# Side-chain swaps in an antibody against a Ligilactobacillus bacteriocin immunity protein

The target, a bacteriocin immunity protein from Ligilactobacillus: MTEEQEKLLDISIELGELANQADLYADLLDAYIMDLRRGEPTAQAYLIKLLPKLRDALSSHSKDLYKLSDTVCPED

The starting antibody Fv, numbered sequentially along each chain: VH: QVQLVQSGAEVKKPGASVKVSCKASGYTFTSYIIHWVRQAPGQGLEWMGWIDPEDDIINYAQKFQGRVTMTRDTSISTAYMELSRLRSDDTAVYYCARAGGGELMPPGHWLDYWGQGTLVTVSS VL: DIQMTQSPSSLSASVGDRVTITCRASQSVSSFLNWYQQKPGKAPKLLIYAASKLQSGVPSRFSGSGSGTDFTLTISSLQPEDFATYYCQQSYGLSSTFGQGTKVEIK

Co-folded model of the target and the binder:
Amino acid sequence: MTEEQEKLLDISIELGELANQADLYADLLDAYIMDLRRGEPTAQAYLIKLLPKLRDALSSHSKDLYKLSDTVCPED
Amino acid sequence: QVQLVQSGAEVKKPGASVKVSCKASGYTFTSYIIHWVRQAPGQGLEWMGWIDPEDDIINYAQKFQGRVTMTRDTSISTAYMELSRLRSDDTAVYYCARAGGGELMPPGHWLDYWGQGTLVTVSS
Amino acid sequence: DIQMTQSPSSLSASVGDRVTITCRASQSVSSFLNWYQQKPGKAPKLLIYAASKLQSGVPSRFSGSGSGTDFTLTISSLQPEDFATYYCQQSYGLSSTFGQGTKVEIK
């Protein structure tokens, strides 16, 4: 396997991991939204607590995507 | 080394209350949710609820709402579960357990470390 | 509440056998399904989290699969130390539910 093929494989693996992570965040949000709709007593307070953590996770996710973009096309 | 050490066995009469302690070590206590789970003799596991030690956000299982109180003391890294108006069918081993997922992601509520359990016997 | 039904309730198997335990949720729990092993007189021990992820220190003969409502725990080659009761747990959202347990006995 060429050096270029190994680089593209590594990028593909990292993109897959980022996609799985995004799916997990969406599934967690869906679960908490459903708890809120059902009127679970702590759902609102707990979701508000999670929002800064989700913001930070999304920010980190964005940085990882920019790093991968730079790896594919460094001049951008 | 993550460790959860619980208070010793208790014998109570019907109508009394019991308070079980769970002392955490080997990790940042306020960063992980603590669950309480009980197991009656010869029976399965029954979820009772959880507490977030960071800010006292609590979620009780519906079955125990009104009888259970979960608290914590962050200065000694200890969680507490108090069950009031005890009945004979509250006889069980009571466990505390730590929710995984940690500081770097939203909590997933799998229980990665468990206390040794506390037998509470309710008898006349 | 989301109900969890394990199957079978008990089984007997020999050392070296492949053992499969199933867990069914009454509604989708996505991948938020966890598996525990409990030996008599001991606290439960986490084996598998998030349907298929192996907890650190758990032997690779344990594996989990499934998503949504149907989940499976597999022990590829049963060992004498695997005599225990196994529980599934849904952890979807704020509330949690355990299955009723599956007792695995060594013949």

All structures and changes in binding described here were computed, not measured.

## Heavy-chain D55R + light-chain S30L

Heavy-chain Asp55 formed a salt bridge with target Lys49, and light-chain Ser30 hydrogen-bonded to target Asp27. Replacing them with arginine and leucine reduced predicted binding, so the starting design remained the parent sequence. The complex could not be modelled reliably. Arginine might repel the lysine, and leucine has no side-chain hydrogen-bond donor, but their effects were not separated.

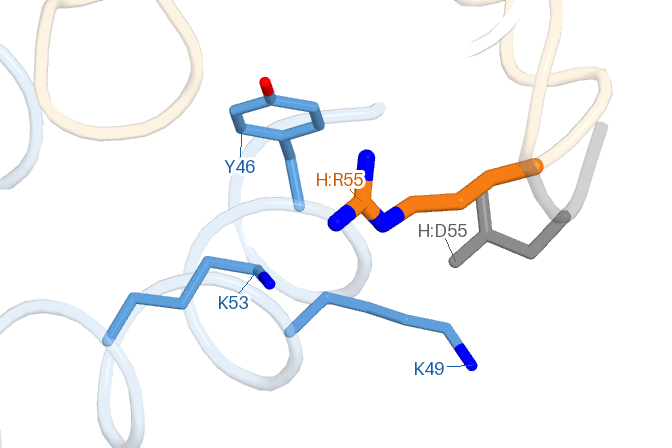
Heavy-chain D55R near target Tyr46, Lys49 and Lys53, with the old side chain gray, the new one orange and target residues blue. The close-ups each come from a single predicted structure, whose polar contacts are dashed; only those that persist from model to model count as bonds in the text.

## Heavy-chain I57K + I58T

In CDR-H2, Ile57 rested against target Tyr46 and Lys49, while Ile58 only grazed target Thr42. This candidate underperformed in silico and was dropped. No trustworthy structure emerged. A positive charge beside Lys49 was a plausible liability, although the threonine may also have contributed.

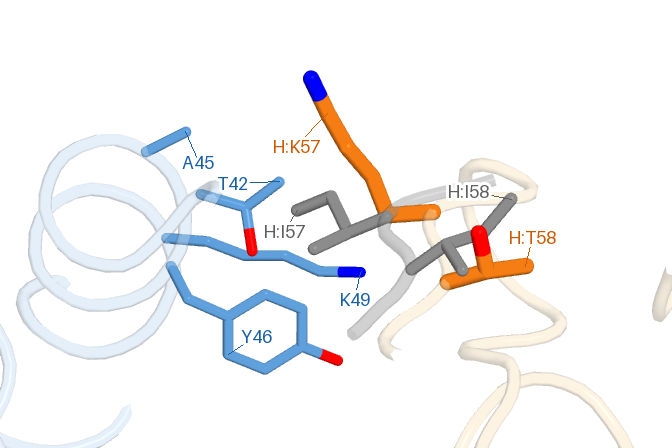
Heavy-chain I57K + I58T with target Thr42, Ala45, Tyr46 and Lys49.

## Heavy-chain M105G + light-chain Y92R

Heavy-chain Met105, in CDR-H3, had no lasting target contact. Light-chain Tyr92, in CDR-L3, hydrogen-bonded to target Asp30 and lay against Ala31. Predicted binding was essentially unchanged, and the parent sequence stayed.

Arg92 formed a salt bridge with Asp30 and kept the Ala31 contact, while Gly105 brushed target Tyr25. Light-chain Ser30 lost its hydrogen bond to target Asp27, so one polar interaction may simply have paid for another.

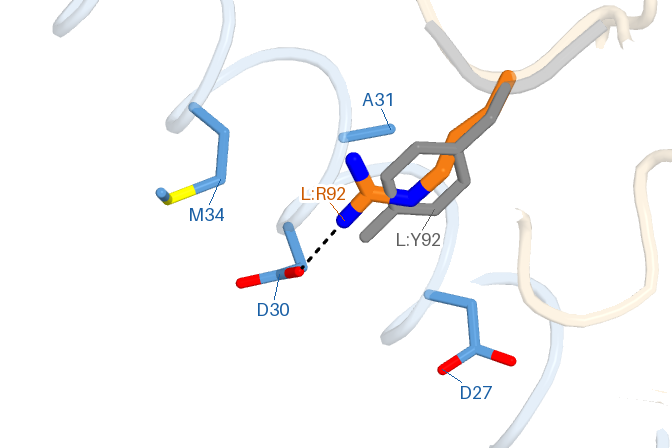
Light-chain Y92R with target Asp27, Asp30, Ala31 and Met34.

## Light-chain S30N

Ser30, in CDR-L1, sat against target Asp27 and hydrogen-bonded to it. Asparagine performed about as well in silico and was not adopted. It made only glancing contact with target Asp27 and Asp30. Meanwhile, heavy-chain Met105 reached target Leu24, light-chain Tyr92 reached Met34, and heavy-chain Pro107 left Leu50. The serine's bond appeared dispensable with a modest polar replacement.

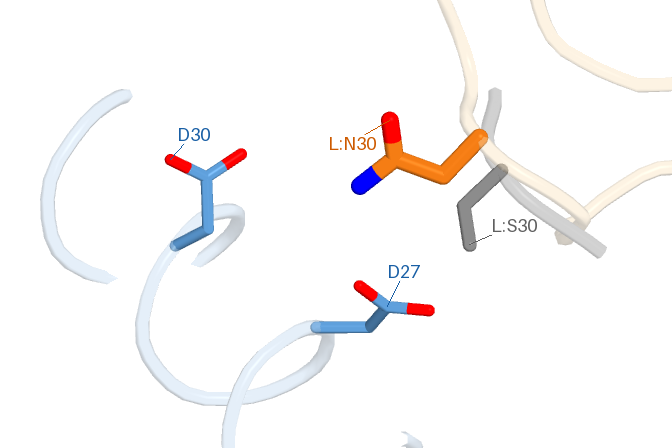
Light-chain S30N with target Asp27 and Asp30.

## Light-chain G93R

Gly93, in CDR-L3, only skimmed target Ala31, Tyr32 and Asp35. Arginine here was predicted to stabilize the complex, and this candidate became the parent sequence.

The new side chain lay along target Ala31, Met34 and Asp35 and formed a salt bridge with Asp35. Elsewhere, light-chain Asp1 paired with target Arg38, heavy-chain Asn59 and Met105 met target Thr42 and Ala57, respectively, and light-chain Phe32 drew away from Asp27. Arginine offers a hydrocarbon stem for packing and a charged tip for pairing, which probably outweighed its closeness to the positive Arg38.

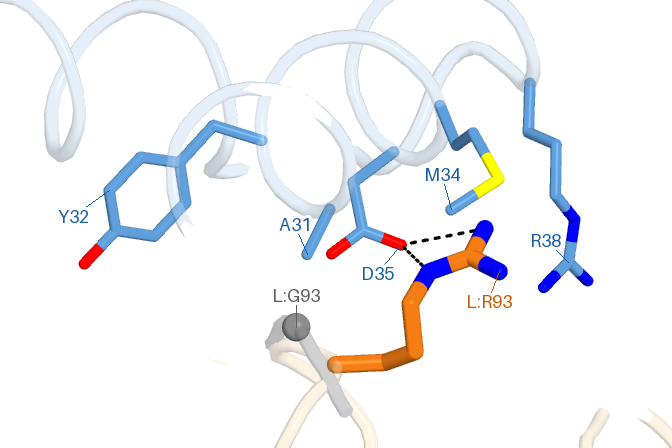
Light-chain G93R with target Ala31, Tyr32, Met34, Asp35 and Arg38.

## Heavy-chain D55S + light-chain L94I

Heavy-chain Asp55 still paired with target Lys49. Light-chain Leu94 contacted target Asp35, Ala43 and Tyr46, with a backbone hydrogen bond to Asp35. The candidate outperformed the parent sequence in silico, and both swaps were carried forward.

Ser55 gave up the salt bridge. Ile94 kept the backbone bond and nestled against target Asp35, Glu40, Thr42 and Ala43, while light-chain Ser95 lost a hydrogen bond to Glu40. Isoleucine's branching may have suited this spot, and heavy-chain Asp52 and Glu54 may have sufficed for Lys49, but neither swap was tested alone.

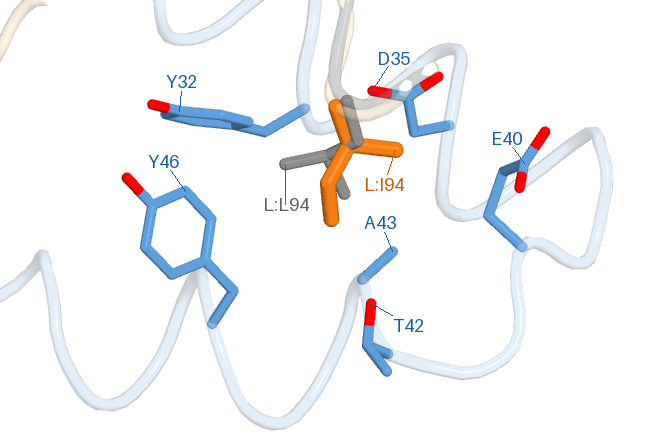
Light-chain L94I with target Tyr32, Asp35, Glu40, Thr42, Ala43 and Tyr46.

## Light-chain S30F

Ser30 still hydrogen-bonded to target Asp27. Phenylalanine was predicted to impair binding severely and was rejected. Its ring touched Asp27 without bonding to it. Light-chain Tyr92 gained hydrogen bonds to target Asp30 and the Ala31 backbone but lost its packing against Asp27, and light-chain Arg93 left Ala31. Since asparagine had been tolerated without the serine's bond, bulk beside the carboxylate was the likelier problem.

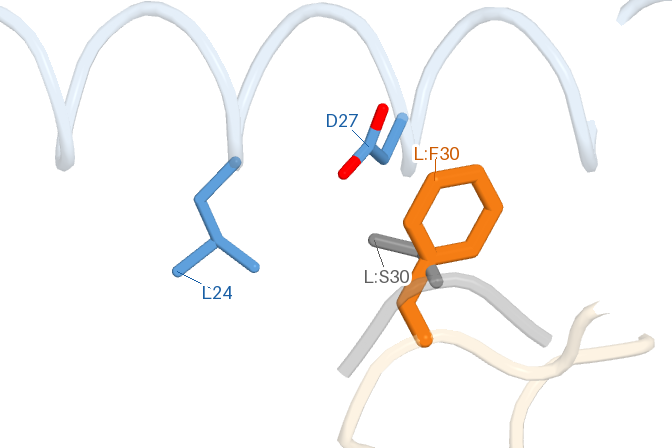
Light-chain S30F with target Leu24 and Asp27.

## Light-chain F32V

Phe32, in CDR-L1, covered target Leu24 and Leu28. The swap to valine was expected to hurt and was not kept. Valine made only faint contact with target Asp27 and Leu28. Though hydrophobic, it was probably too short to cover the leucines, which lie a helical turn apart.

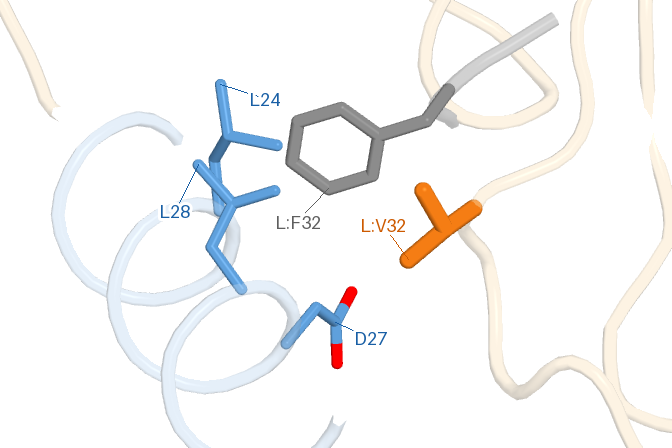
Light-chain F32V with target Leu24, Asp27 and Leu28.

## Heavy-chain G108Q

Gly108, in CDR-H3, made no persistent contact with the target. Glutamine left predicted binding about the same, and the parent sequence was retained. The new side chain also stayed clear of the target, which may explain the indifference.

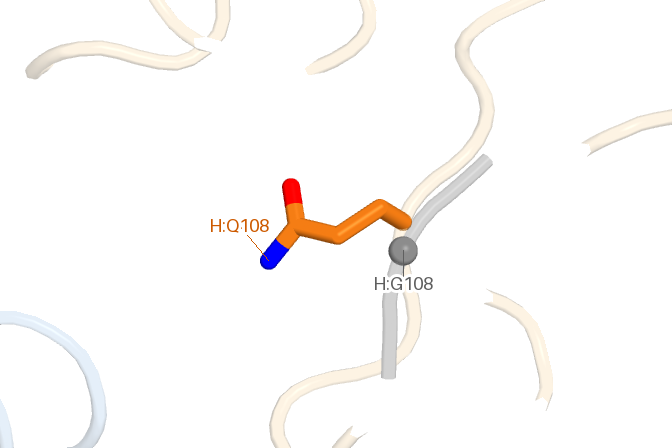
Heavy-chain G108Q, with no target residue near enough to draw.

## Heavy-chain I57L + light-chain S30H

Heavy-chain Ile57 now lay against target Ala45 and Tyr46, and light-chain Ser30 bonded to target Asp27. Predicted binding was sharply reduced, and both swaps were discarded.

Leu57 kept those contacts and added target Thr42, His30 preserved the hydrogen bond, and light-chain Tyr92 gained bonds to target Asp30 and the Ala31 backbone. These contacts did not explain the loss. Tyr92 had made the same new bonds with Phe30, hinting that a ring at position 30 disturbed its neighbors, though Leu57 could share the blame.

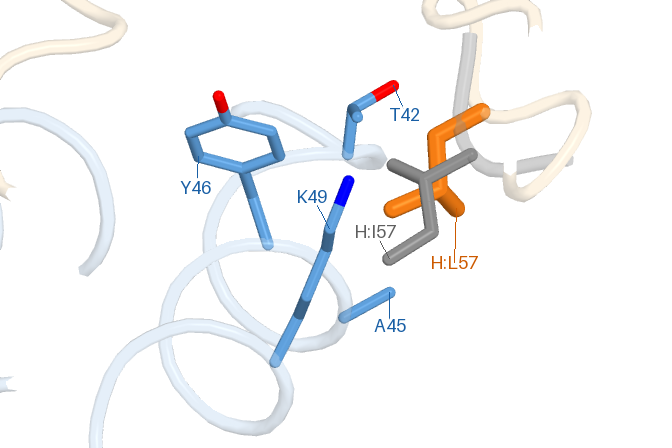
Heavy-chain I57L with target Thr42, Ala45, Tyr46 and Lys49.

## Light-chain S30H + F32V

Ser30 bonded to target Asp27, and Phe32 covered target Leu24 and Leu28. Together, the swaps were predicted to destabilize the complex greatly, so the parent sequence stood.

His30 kept the hydrogen bond, but Val32 scarcely reached Leu28. Light-chain Tyr92 shifted from target Asp27 to Asp30, and light-chain Ser31 picked up a bond to Asp27. The predicted loss exceeded that of F32V alone, suggesting that histidine carried its own cost.

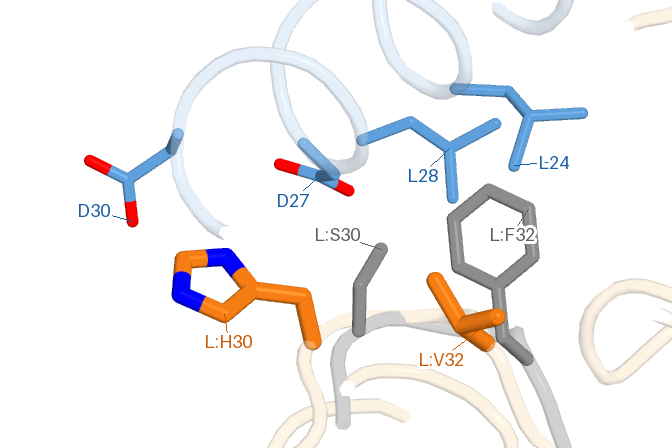
Light-chain S30H + F32V with target Leu24, Asp27, Leu28 and Asp30.

## Heavy-chain M105Q

Met105 only brushed target Lys53. With glutamine, predicted binding hardly moved, and the swap was set aside. Gln105 settled more closely against Lys53, but exchanging one flexible side chain for another at this lightly engaged position apparently mattered little.

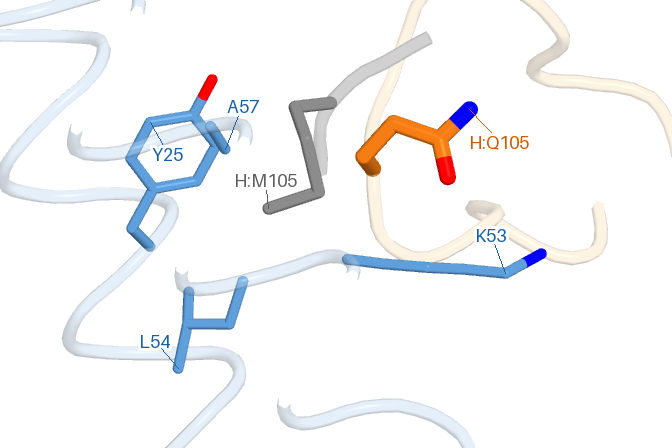
Heavy-chain M105Q with target Tyr25, Lys53, Leu54 and Ala57.

## Light-chain Y92R

Tyr92 now lay across target Asp27, Ala31 and Met34 and hydrogen-bonded to the Asp27 backbone. The arginine candidate underperformed badly in silico and was dropped.

Its structure was too uncertain to interpret. The same swap had been tolerated alongside heavy-chain M105G, when light-chain position 93 was glycine. Now it removed a more extensively engaged ring and put a positive charge next to Arg93, either of which could explain the difference.

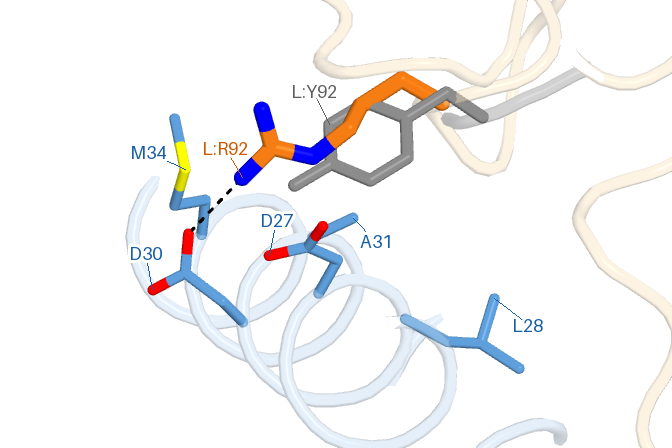
Light-chain Y92R with target Asp27, Leu28, Asp30, Ala31 and Met34.

## Heavy-chain S55D + M105G

Ser55 and Met105 made only light contact with target Lys49 and Lys53, respectively. This pair was expected neither to help nor to hurt appreciably, and it was not adopted.

Asp55 restored the salt bridge to Lys49, and the Gly105 backbone hydrogen-bonded to target Tyr32. Heavy-chain Leu104 moved against target Tyr25, Leu50 and Lys53, while heavy-chain Ile57 left Ala45. The added contacts brought no evident benefit, perhaps because burying polar groups and rearranging a loop also have costs.

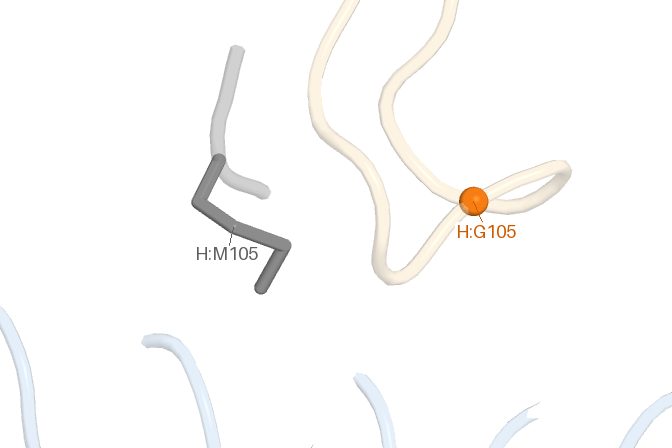
Heavy-chain M105G, with the old binder overlaid on the new pose and no target residue near enough to draw.

## Light-chain S31F + R93Y

Ser31 grazed target Leu24. Arg93 lay along target Ala31 and Met34 and formed its salt bridge with Asp35. The aromatic replacements were predicted to impair binding and were not kept.

Phe31 only skimmed target Leu24 and Asp27. Tyr93 contacted target Met34, Asp35 and Arg38 without a salt bridge, and light-chain Tyr92 lost Met34. Heavy-chain Glu103 and Leu104 gained contact with target Lys53. Losing the charge pair was a plausible cause, although Phe31 was never tested separately.

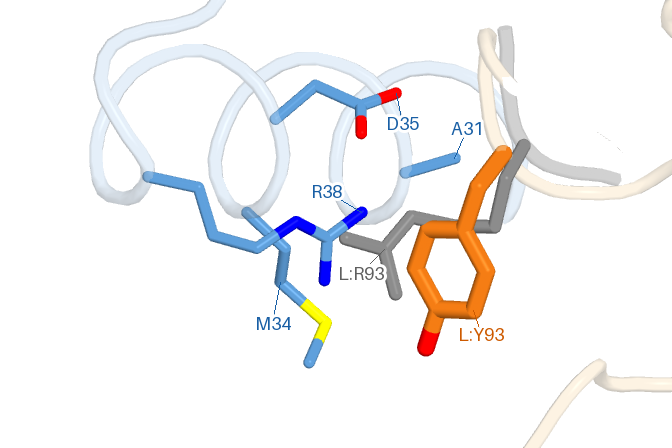
Light-chain R93Y with target Ala31, Met34, Asp35 and Arg38.

## Light-chain R93K

Arg93 paired with target Asp35 and rested on Ala31 and Met34, close to Arg38. Lysine reduced predicted binding drastically, and arginine stayed. No dependable model was obtained, but positive charge alone was evidently insufficient. Arginine's longer reach and flat, multiply hydrogen-bonding tip may have been what suited Asp35.

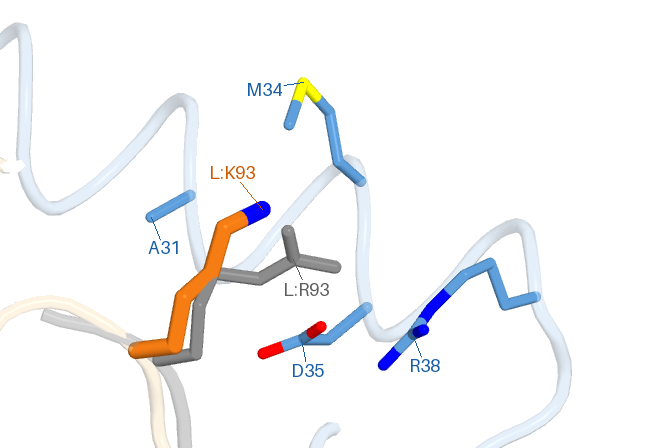
Light-chain R93K with target Ala31, Met34, Asp35 and Arg38.

## Light-chain S30T + R93K

Ser30 and Arg93 engaged target Asp27 and Asp35, respectively. This candidate also underperformed heavily in silico and was discarded. Its placement on the target was uncertain. Because R93K alone had caused a large predicted loss, the result said little about threonine beyond its failure to compensate.

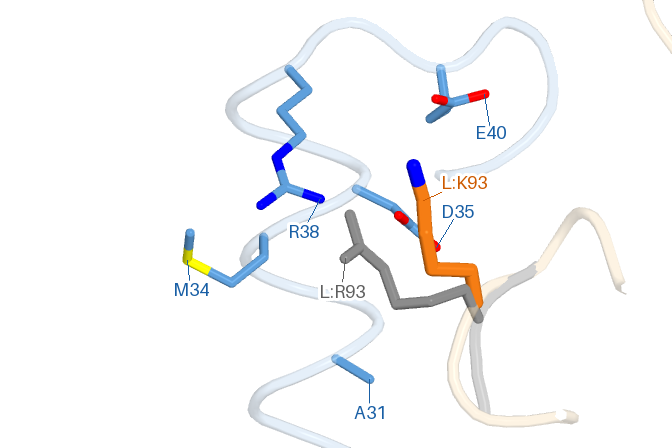
Light-chain R93K with target Ala31, Met34, Asp35, Arg38 and Glu40.

## Heavy-chain M105G + G108Q

Met105 brushed target Lys53, and Gly108 had no stable target contact. Together, these swaps were predicted to improve binding, and the candidate became the parent sequence.

Gly105 lightly touched target Lys53 and Ala57, and Gln108 remained away from the target. The gain in contact came at heavy-chain Pro106, which now lay against target Lys53 and Leu54. Moving a glycine within CDR-H3 may have let the loop seat its proline better. G108Q alone had been neutral, as had M105G with other partners, so the benefit may have required both.

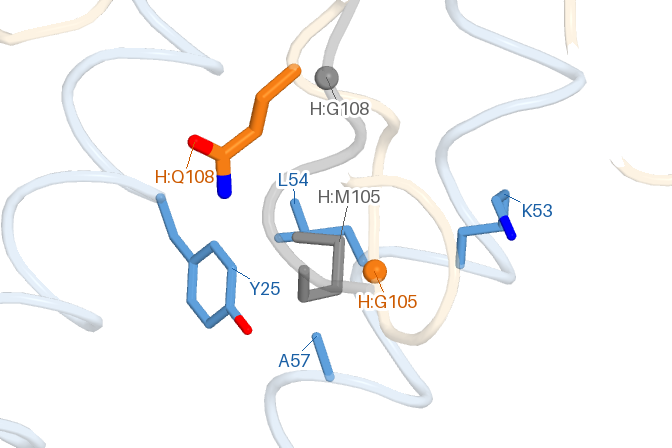
Heavy-chain M105G + G108Q with target Tyr25, Lys53, Leu54 and Ala57.

## The resulting design

That last candidate was the best overall, carrying heavy-chain D55S + M105G + G108Q and light-chain G93R + L94I. It far outperformed the starting design in silico, with a moderately confident interface model.

Its sequence: VH: QVQLVQSGAEVKKPGASVKVSCKASGYTFTSYIIHWVRQAPGQGLEWMGWIDPESDIINYAQKFQGRVTMTRDTSISTAYMELSRLRSDDTAVYYCARAGGGELGPPQHWLDYWGQGTLVTVSS VL: DIQMTQSPSSLSASVGDRVTITCRASQSVSSFLNWYQQKPGKAPKLLIYAASKLQSGVPSRFSGSGSGTDFTLTISSLQPEDFATYYCQQSYRISSTFGQGTKVEIK

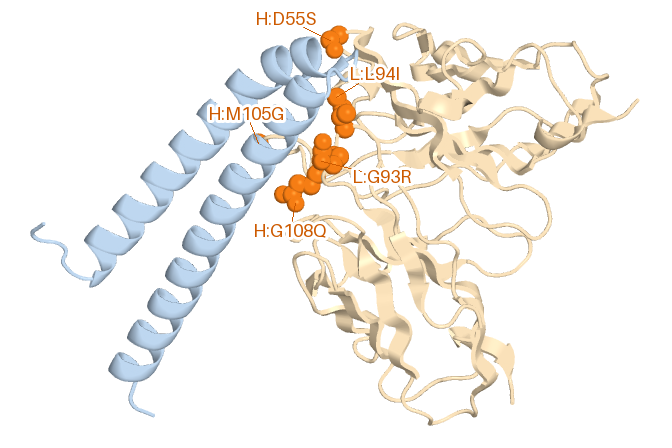
The final complex, with the target pale blue, the binder pale orange and side chains that differ from the start as orange spheres.

## What this target wants from a binder

The predictions favored a light chain matched to the target helix running from Leu24 to Arg38. The clearest preference was for arginine at position 93, pairing with target Asp35 and lying across Ala31 and Met34. Around it, they favored a large hydrophobic ring at 32 over target Leu24 and Leu28, tyrosine at 92 along Asp27, Ala31 and Met34, and a small polar residue at 30 beside Asp27. Position 94 carried a branched hydrophobic side chain near target Thr42, Ala43 and Tyr46, with its backbone bonded to Asp35.

On the heavy chain, the favored model had acidic Asp52 and Glu54 around target Lys49, with no apparent need for another acid at 55. Trp50 and His109 met target Tyr46, Ile57 lay against Ala45 and Lys49, and Pro106 and Pro107 covered the patch of Leu50, Lys53 and Leu54. Most of these residues were never varied, so their roles rested on the modelled structure alone.

The predictions disfavored rings at light-chain 30, shrinking Phe32 to valine, replacing Arg93 even with lysine, and placing arginine at 92 beside it. Positive charges near target Lys49 also looked unfavorable, though they were tried only in paired swaps.